# Shaping a minibinder for a DUF480 protein

The target is a bacterial DUF480 domain-containing protein.

Target sequence: MDILLTDDEIRVLGCLMEKEMATPDYYPLTLNALTNACNQKSNREPVVSYDDDTVMYALNGLKERKLIRQSNLSRVAKYEQIFAEELKLVPREQAIICILLVRGPQTVGEIRSRTERLYAFSDLDEVQKTITNLEDMQLVTALPRQPGRKEARYTHLLSGKPQEKTVTTILRPKNDDTPHARESIDRIEELQQQIDELRREMQSLHEEFTTFKSQF

Starting minibinder: MSEIEELIDDLAQSLIFAIDDFTDEELDKIKEKQMKKLKEIGLEEFSNEEIKEALEHFEKVYKRIPYENSKKANEIYKEIYEYIKSKLN

Structure prediction before any mutation:
């Protein structure tokens, strides 16, 4: 079954997976706790400022897809992911998917480093083998190498493949005969991509600094 | 479990994910959200016994988790504790 999640659903699902693995004593999560988990500045790319309504809307979408479960054993509802169970993921696979959901595309080295509190990989070879299994399951794929980058980055496939733009084609309306208008749209898209990349780099640097400070 | 006790649990869980990562201003927003919820349920509608039980529950939750991770979280718990306690009698 093809799963197509929104960015908000990706963040919410990733946060549920993260807290189940990292802090099982504080799981499942209330809506408030989940909203705060989504809005963390560390271990998140991009950093977001969701309100409860945004998170609830994403939870409803995930529930419709049977990827989360709601418990009403108390007056305050709690939420947990069932995505890993449905796909029969083992812990090392869950850890990699989780990081890709909450931080976006990663190199193999970044995956090993950033999964350490979720799953203790023995070495990079174990990480690579796990990525290969996830590729075979069509849950992860390598991105094309960007000029100037030394290592391939991997991304999840839960929001569709970048190259499969449906994209394909919503062509410009026939009566748009201004090449300048099309060039401006292409330029805006390029700038938005550059802004997103810079935002990710800034967040990564901030996280390294915060992690460094917490070690003292 | 009373509605007050459930709000106490909700606060504790929401702070655990925030206390090492949010600024004091952002933590104050979490506190104010919780205070708003407590004011909306109307603590005056609860008996002294229900409030005492909620305070005992608050003390158990507080011992377990938030005060060891952040001075600010300790301040937030104390402020909310004192608010609930102020409704006795």
């Amino acid at each position: 079954m093809d799963i197509l999640l929104t960015d908000d659903e990706i963040r919410v699902l990733g946060c549920l997976m993260e807290k189940e693995m990292a802090t099982p004593d504080y799981y499942p999560l209330t809506l408030n706790a989940l909203t705060n988990a989504c809005n963390q500045k560390s271990n998140r790319e991009p950093v977001v400022s969701y309100d409860d309504d945004t998170v609830m809307y994403a939870l409803n979408g995930l529930k419709e897809r049977k990827l989360i479960r709601q418990s009403n054993l108390s007056r305050v509802a709690k939420y947990e992911q069932i995505f890993a169970e449905e796909l029969k993921l083992v812990p090392r696979e869950q850890a990699i998917i989780c990081i890709l959901l909450v931080r976006g595309p990663q190199t193999v080295g970044e995956i090993r480093s950033r999964t350490e509190r979720l799953y203790a990989f023995s070495d990079l070879d174990e990480v690579q083998k796990t990525i290969t299994n996830l590729e075979d399951m069509q849950l992860v794929t390598a991105l094309p190498r960007q000029p100037g980058r030394k290592e391939a980055r991997y991304t999840h496939l839960l929001s569709g493949k970048p190259q499969e733009k449906t994209v394909t084609t919503i062509l410009r309306p026939k009566n748009d005969d201004t090449p300048h208008a099309r060039e401006s749209i292409d330029r805006i898209e390029e700038l938005q991509q550059q802004i997103d990349e810079l935002r990710r780099e800034m967040q990564s640097l901030h996280e390294e600094f915060t992690t460094f400070k917490s070690q003292f | 479990m009373s509605e007050i006790e459930e709000l106490i649990d909700d606060l504790a869980q929401s702070l655990i994910f925030a206390i090492d990562d949010f600024t004091d201003e952002e933590l104050d927003k979490i506190k104010e959200k919780q205070m708003k919820k407590l004011k909306e349920i109307g603590l005056e509608e609860f008996s002294n016994e229900e409030i005492k039980e909620a305070l005992e529950h608050f003390e158990k939750v507080y011992k377990r988790i938030p005060y060891e991770n952040s001075k600010k979280a300790n301040e937030i718990y104390k402020e909310i504790y004192e608010y609930i306690k102020s409704k006795l009698n």

All structures and binding effects described here are computed predictions, not measurements.

## 1. What do binder substitutions Ile16 to Phe, Gln34 to Met and Phe58 to Tyr do?

The calculation favors them, and the variant becomes the parent sequence. Ile16, in the binder's first helix, rests against target Tyr26, while the larger Phe also reaches target Thr23. Positions 34 and 58 make no lasting target contact. Wider aromatic packing may help, though its effect is not isolated.

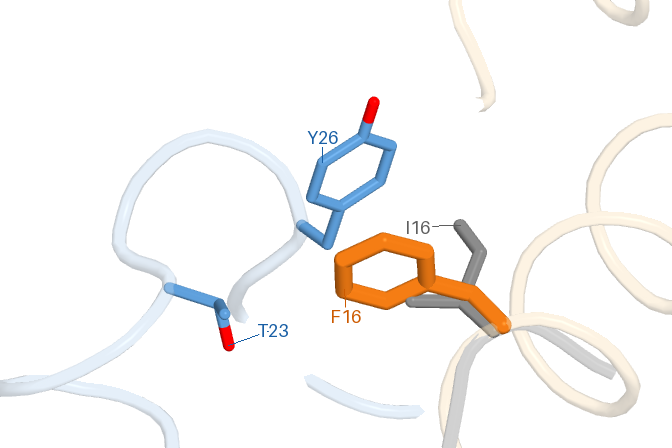
Binder Ile16 to Phe beside target Thr23 and Tyr26, with the old side chain gray, the new one orange and target residues blue. Each close-up shows one of several predicted models, with close polar atoms joined by dashes; some don't hold up in repeat predictions, and the text doesn't count them.

## 2. What about Ser14 to Glu, Met34 to Glu and Ile65 to Val?

These are strongly disfavored and dropped, with no reliable binding mode predicted. Binder Ser14 hydrogen-bonds to the backbone of target Ala33, where a long, charged Glu may not fit. The other two positions have little or no target contact, but could still contribute.

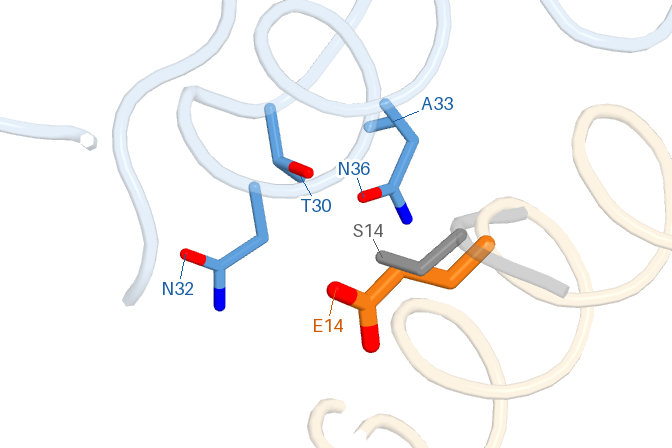
Binder Ser14 to Glu near target Thr30, Asn32, Ala33 and Asn36.

## 3. How do Asp21 to Glu and Ile65 to His fare?

Both are carried forward, as the calculation favors the pair. In the loop after the first helix, binder Glu21 retains Asp's hydrogen bonds to the target's Lys41 and Ser42 backbone and Ser42 side chain. In another binder loop, Ile65 only grazes target Tyr26, whereas His lies against it and forms a hydrogen bond, a possible source of the gain.

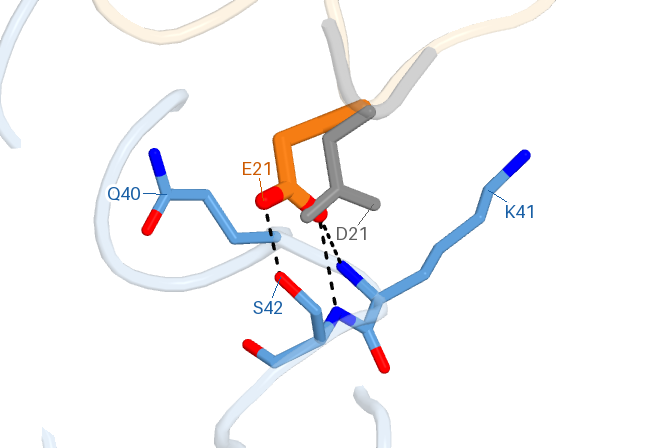
Binder Asp21 to Glu beside target Gln40, Lys41 and Ser42.

## 4. What follows from Glu21 to Tyr with Pro66 to Ser?

The pair is heavily disfavored, and the parent sequence stays. The model cannot place this variant with confidence. Tyr lacks the carboxylate that suits the backbone NH groups of target Lys41 and Ser42, and losing binder Pro66 may also loosen its loop.

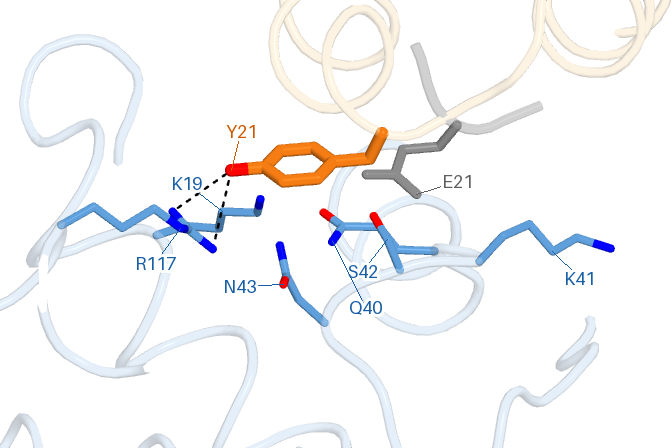
Binder Glu21 to Tyr with target Lys19, Gln40, Lys41, Ser42, Asn43 and Arg117.

## 5. What does Asn89 to Ser do?

The calculation is essentially indifferent, so Asn remains. Neither side chain at the binder's C-terminus has a lasting contact with the target.

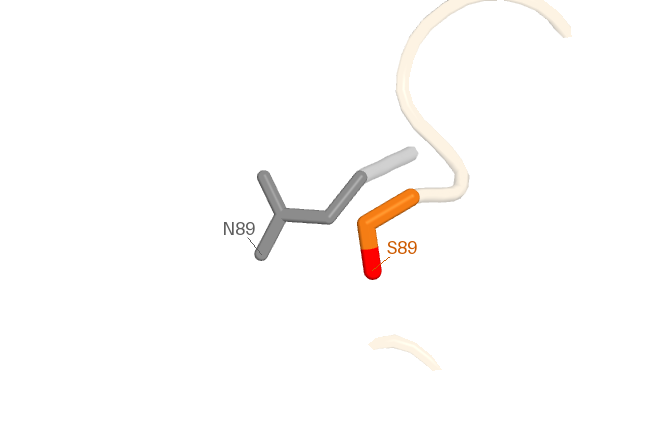
Binder Asn89 to Ser, with no target residue near enough to draw.

## 6. What happens with His65 to Ile?

This reversal is disfavored, and His stays. The binder gives up its hydrogen bond and most of its packing with target Tyr26. A polar side chain seems to suit this spot better, suggesting that His65 contributes to the gain in round 3.

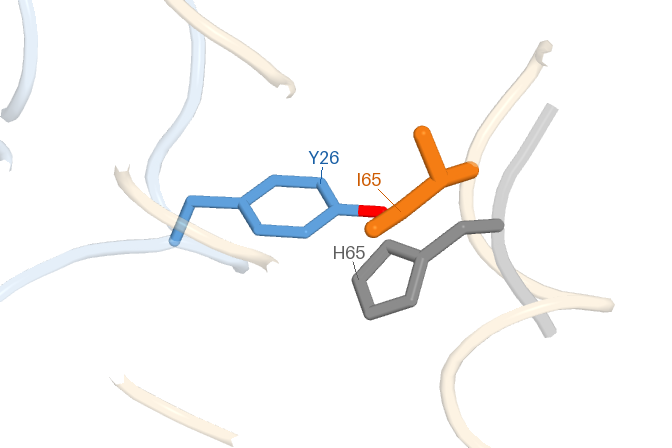
Binder His65 to Ile beside target Tyr26.

## 7. How do Glu26 to Pro and Lys37 to Ala fare?

The calculation strongly disfavors them, finding no dependable pose, and neither is kept. Both lie in the binder's second helix, where Glu26 forms a salt bridge with target Lys41 and Lys37 only brushes target Asn32. Pro removes the negative charge and may distort the helix.

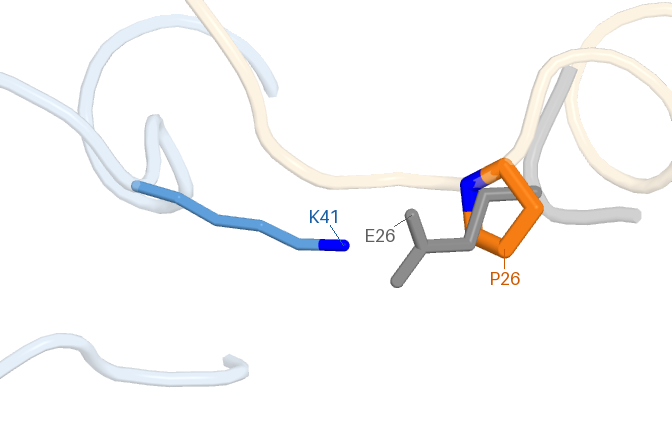
Binder Glu26 to Pro near target Lys41, with the variant overlaid on the parent's pose.

## 8. What comes of Glu6 to Gln, Phe17 to Met and Lys33 to Glu?

The set is sharply disfavored and discarded, with its placement uncertain. In the parent sequence, binder Glu6 lies against target Ser74 and Arg75, and binder Phe17 against target Lys19, Leu29 and Ala33. Binder Lys33 hydrogen-bonds to target Asn32 and pairs with target Asp52, which Glu would probably repel. Any of the substitutions could be responsible.

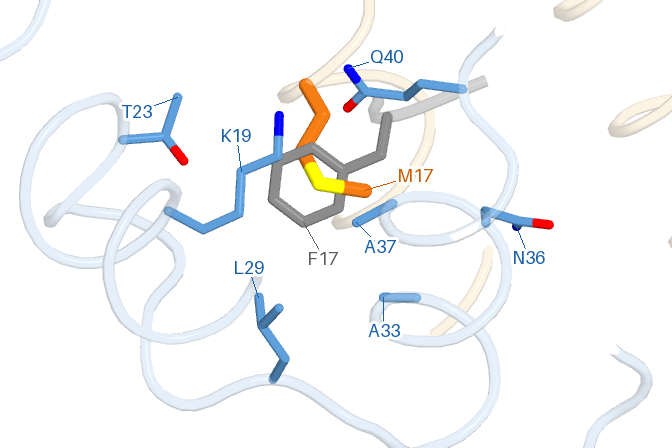
Binder Phe17 to Met among target residues including Lys19, Leu29 and Ala33.

## 9. What about Gln13 to Trp, Phe16 to Tyr and Ile30 to Ala?

The calculation disfavors this combination, leaving the parent sequence in place. Binder Gln13 hydrogen-bonds to the backbone of target Tyr26, Pro28 and Thr30. Trp packs in the same area without those bonds, plausibly leaving backbone groups unsatisfied. Binder Tyr16 also loses target Thr23, and binder Ala30 loses a faint contact with target Asn36.

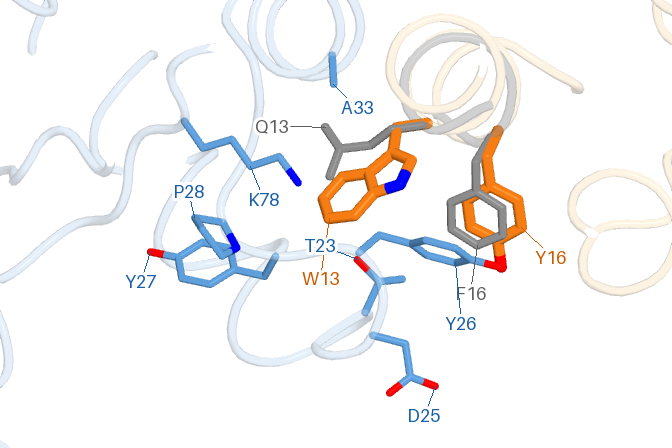
Binder Gln13 to Trp and Phe16 to Tyr near target Thr23, Tyr26, Pro28 and Ala33.

## 10. What is the effect of Glu6 to Leu with Glu26 to Lys?

Strongly disfavored by the calculation, the pair yields no trustworthy complex and is dropped. Both substitutions remove a binder acid facing a basic target residue. Leu6 cannot make a side-chain hydrogen bond to the backbone of target Arg75, and Lys26 would likely repel target Lys41.

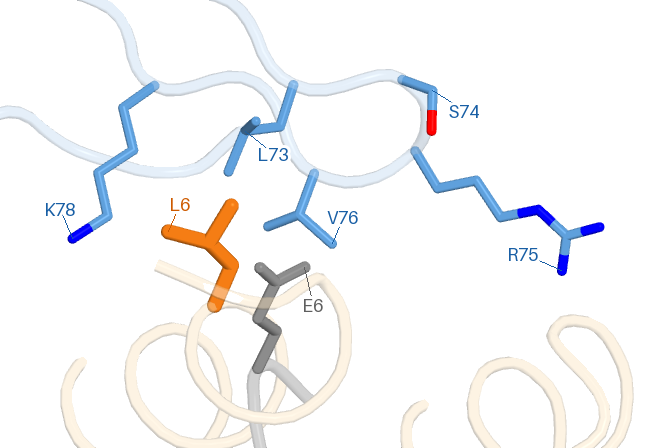
Binder Glu6 to Leu near target Ser74, Arg75 and Val76.

## 11. What does Leu11 to Phe do?

It is favored and joins the parent sequence. Neither residue holds a steady target contact, so direct packing does not explain the gain. Nearby, binder Asp10 now meets target Val76, and binder Ser14 settles against target Asn32 and Ala33. The ring may subtly reposition the first helix.

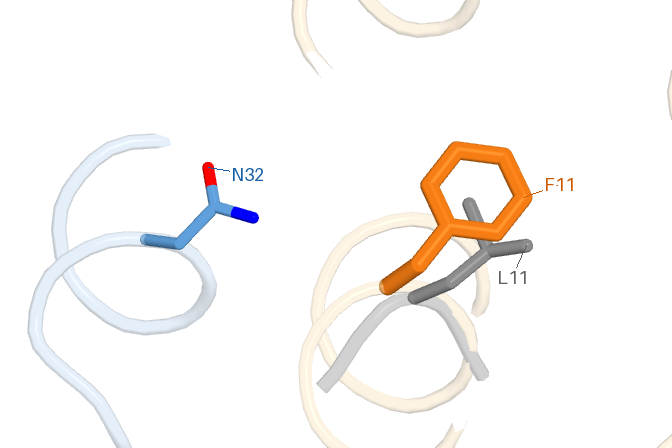
Binder Leu11 to Phe near target Asn32.

## 12. How do Phe17 to Glu, Glu21 to Asp and Pro66 to Ala fare?

The calculation heavily disfavors them, and none is retained. Binder Glu17 keeps Phe's contacts and adds a salt bridge to target Lys19, while binder Asp21 preserves the hydrogen bonds to target Lys41 and Ser42. Binder Ala66 loses only a glancing touch on target Tyr26. The contacts hardly explain the drop, but burying a charge against target Leu29 and Ala33 may cost more than the salt bridge returns.

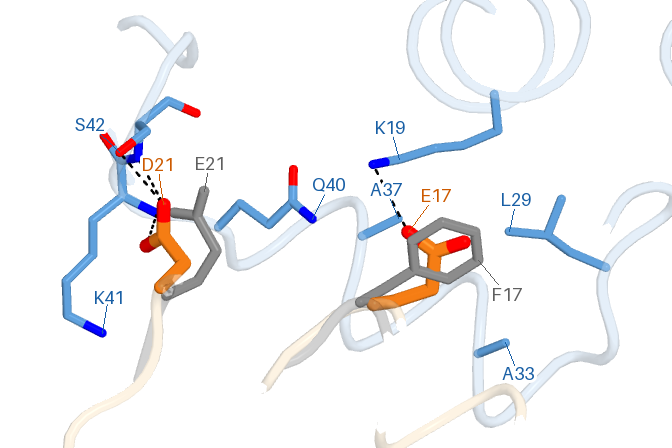
Binder Phe17 to Glu and Glu21 to Asp with target Lys19, Leu29, Ala33, Lys41 and Ser42.

## 13. What follows from Ser2 to Leu, Phe17 to Ile and Glu26 to Asp?

They are strongly disfavored and left behind, with no convincing pose predicted. Binder Ser2 only skims target Arg75. Ile17 may cover target Leu29 and Ala33 less well than a flat ring, and the shorter Asp26 may fall short of target Lys41.

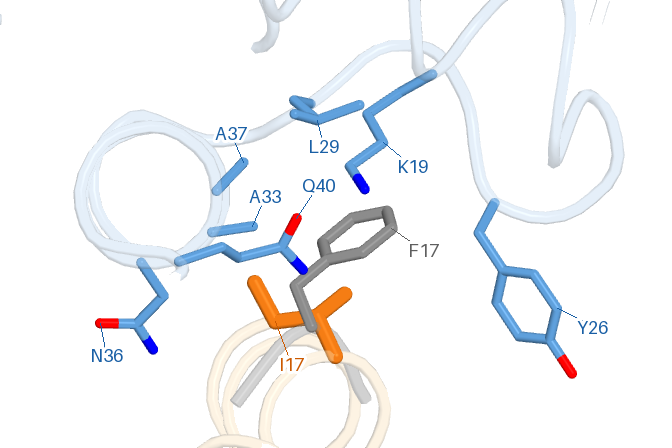
Binder Phe17 to Ile near target Lys19, Leu29 and Ala33, with the variant overlaid on the parent's pose.

## 14. What happens with Phe11 to His and Glu21 to Leu?

The parent sequence stands, as the calculation sharply disfavors this pair and cannot settle on a binding mode. Leu's side chain cannot hydrogen-bond to target Lys41 or Ser42, and the more polar His11 may disturb the binder's own packing.

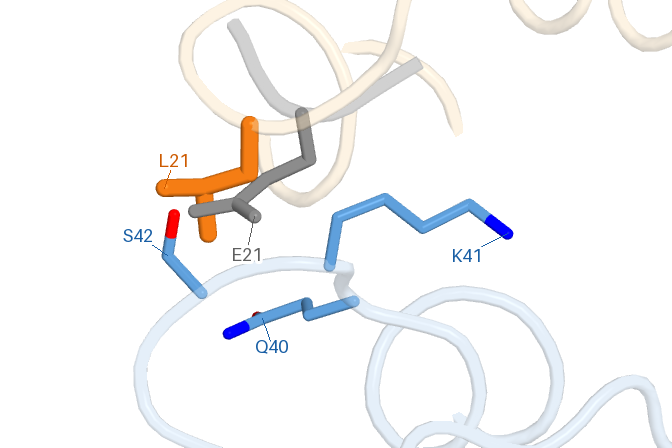
Binder Glu21 to Leu beside target Gln40, Lys41 and Ser42.

## 15. What does His65 to Gln do?

It is neither favored nor disfavored to any clear degree, so His is kept. Binder His65 now packs against target Tyr26 without a hydrogen bond, and Gln scarcely reaches it. Since Ile is disfavored here, polarity may matter more than close contact.

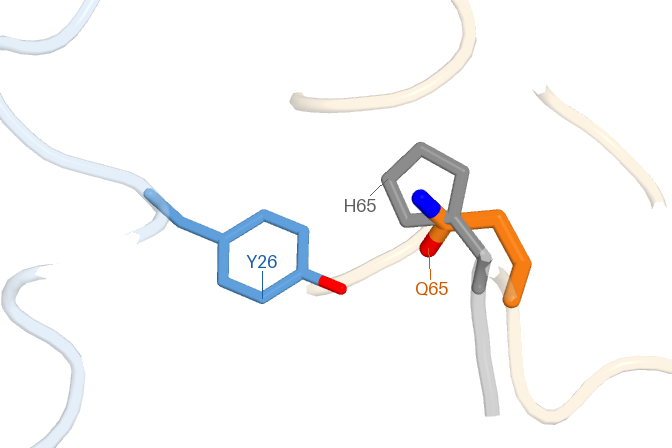
Binder His65 to Gln beside target Tyr26.

## What does this target want from a binder?

The best design comes from round 11 and is strongly favored over the start, with a confidently predicted interface. It carries Phe11, Phe16, Glu21, Met34, Tyr58 and His65.

Final sequence: MSEIEELIDDFAQSLFFAIDEFTDEELDKIKEKMMKKLKEIGLEEFSNEEIKEALEHYEKVYKRHPYENSKKANEIYKEIYEYIKSKLN

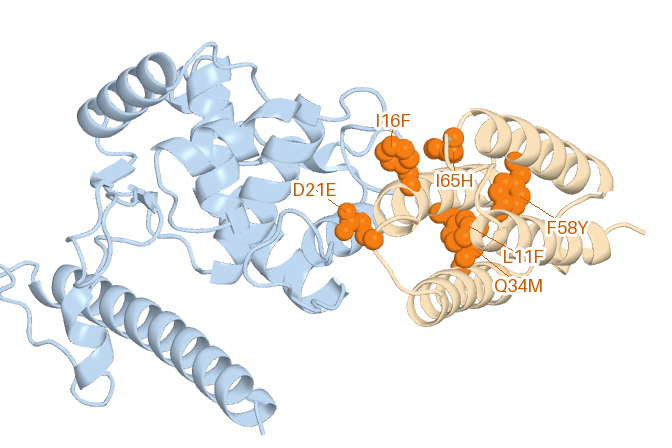
The final complex, with the target pale blue, the binder pale orange and side chains that differ from the start as orange spheres.

The predictions favor a first helix that combines polar anchors with aromatic packing. Binder Gln13 bonds to the target backbone around Pro28, binder Asp10 bonds to target Thr30, and the small binder Ser14 fits against target Asn32 and Ala33. Binder Phe16 covers target Thr23 and Tyr26, while binder Phe17 covers target Lys19, Leu29 and Ala33.

Around this helix, they favor complementary charges: binder Glu6 by target Arg75, binder Glu26 by target Lys41, binder Lys33 by target Asp52, and an acid at binder position 21 for the target's Lys41 and Ser42 backbone. Single substitutions support Phe at binder position 11 and a polar His or Gln at 65.

The predictions argue against removing or reversing those charges, enlarging binder Gln13 or Ser14, and replacing binder Phe17. These cautions all come from combined substitutions, so each position's share remains uncertain.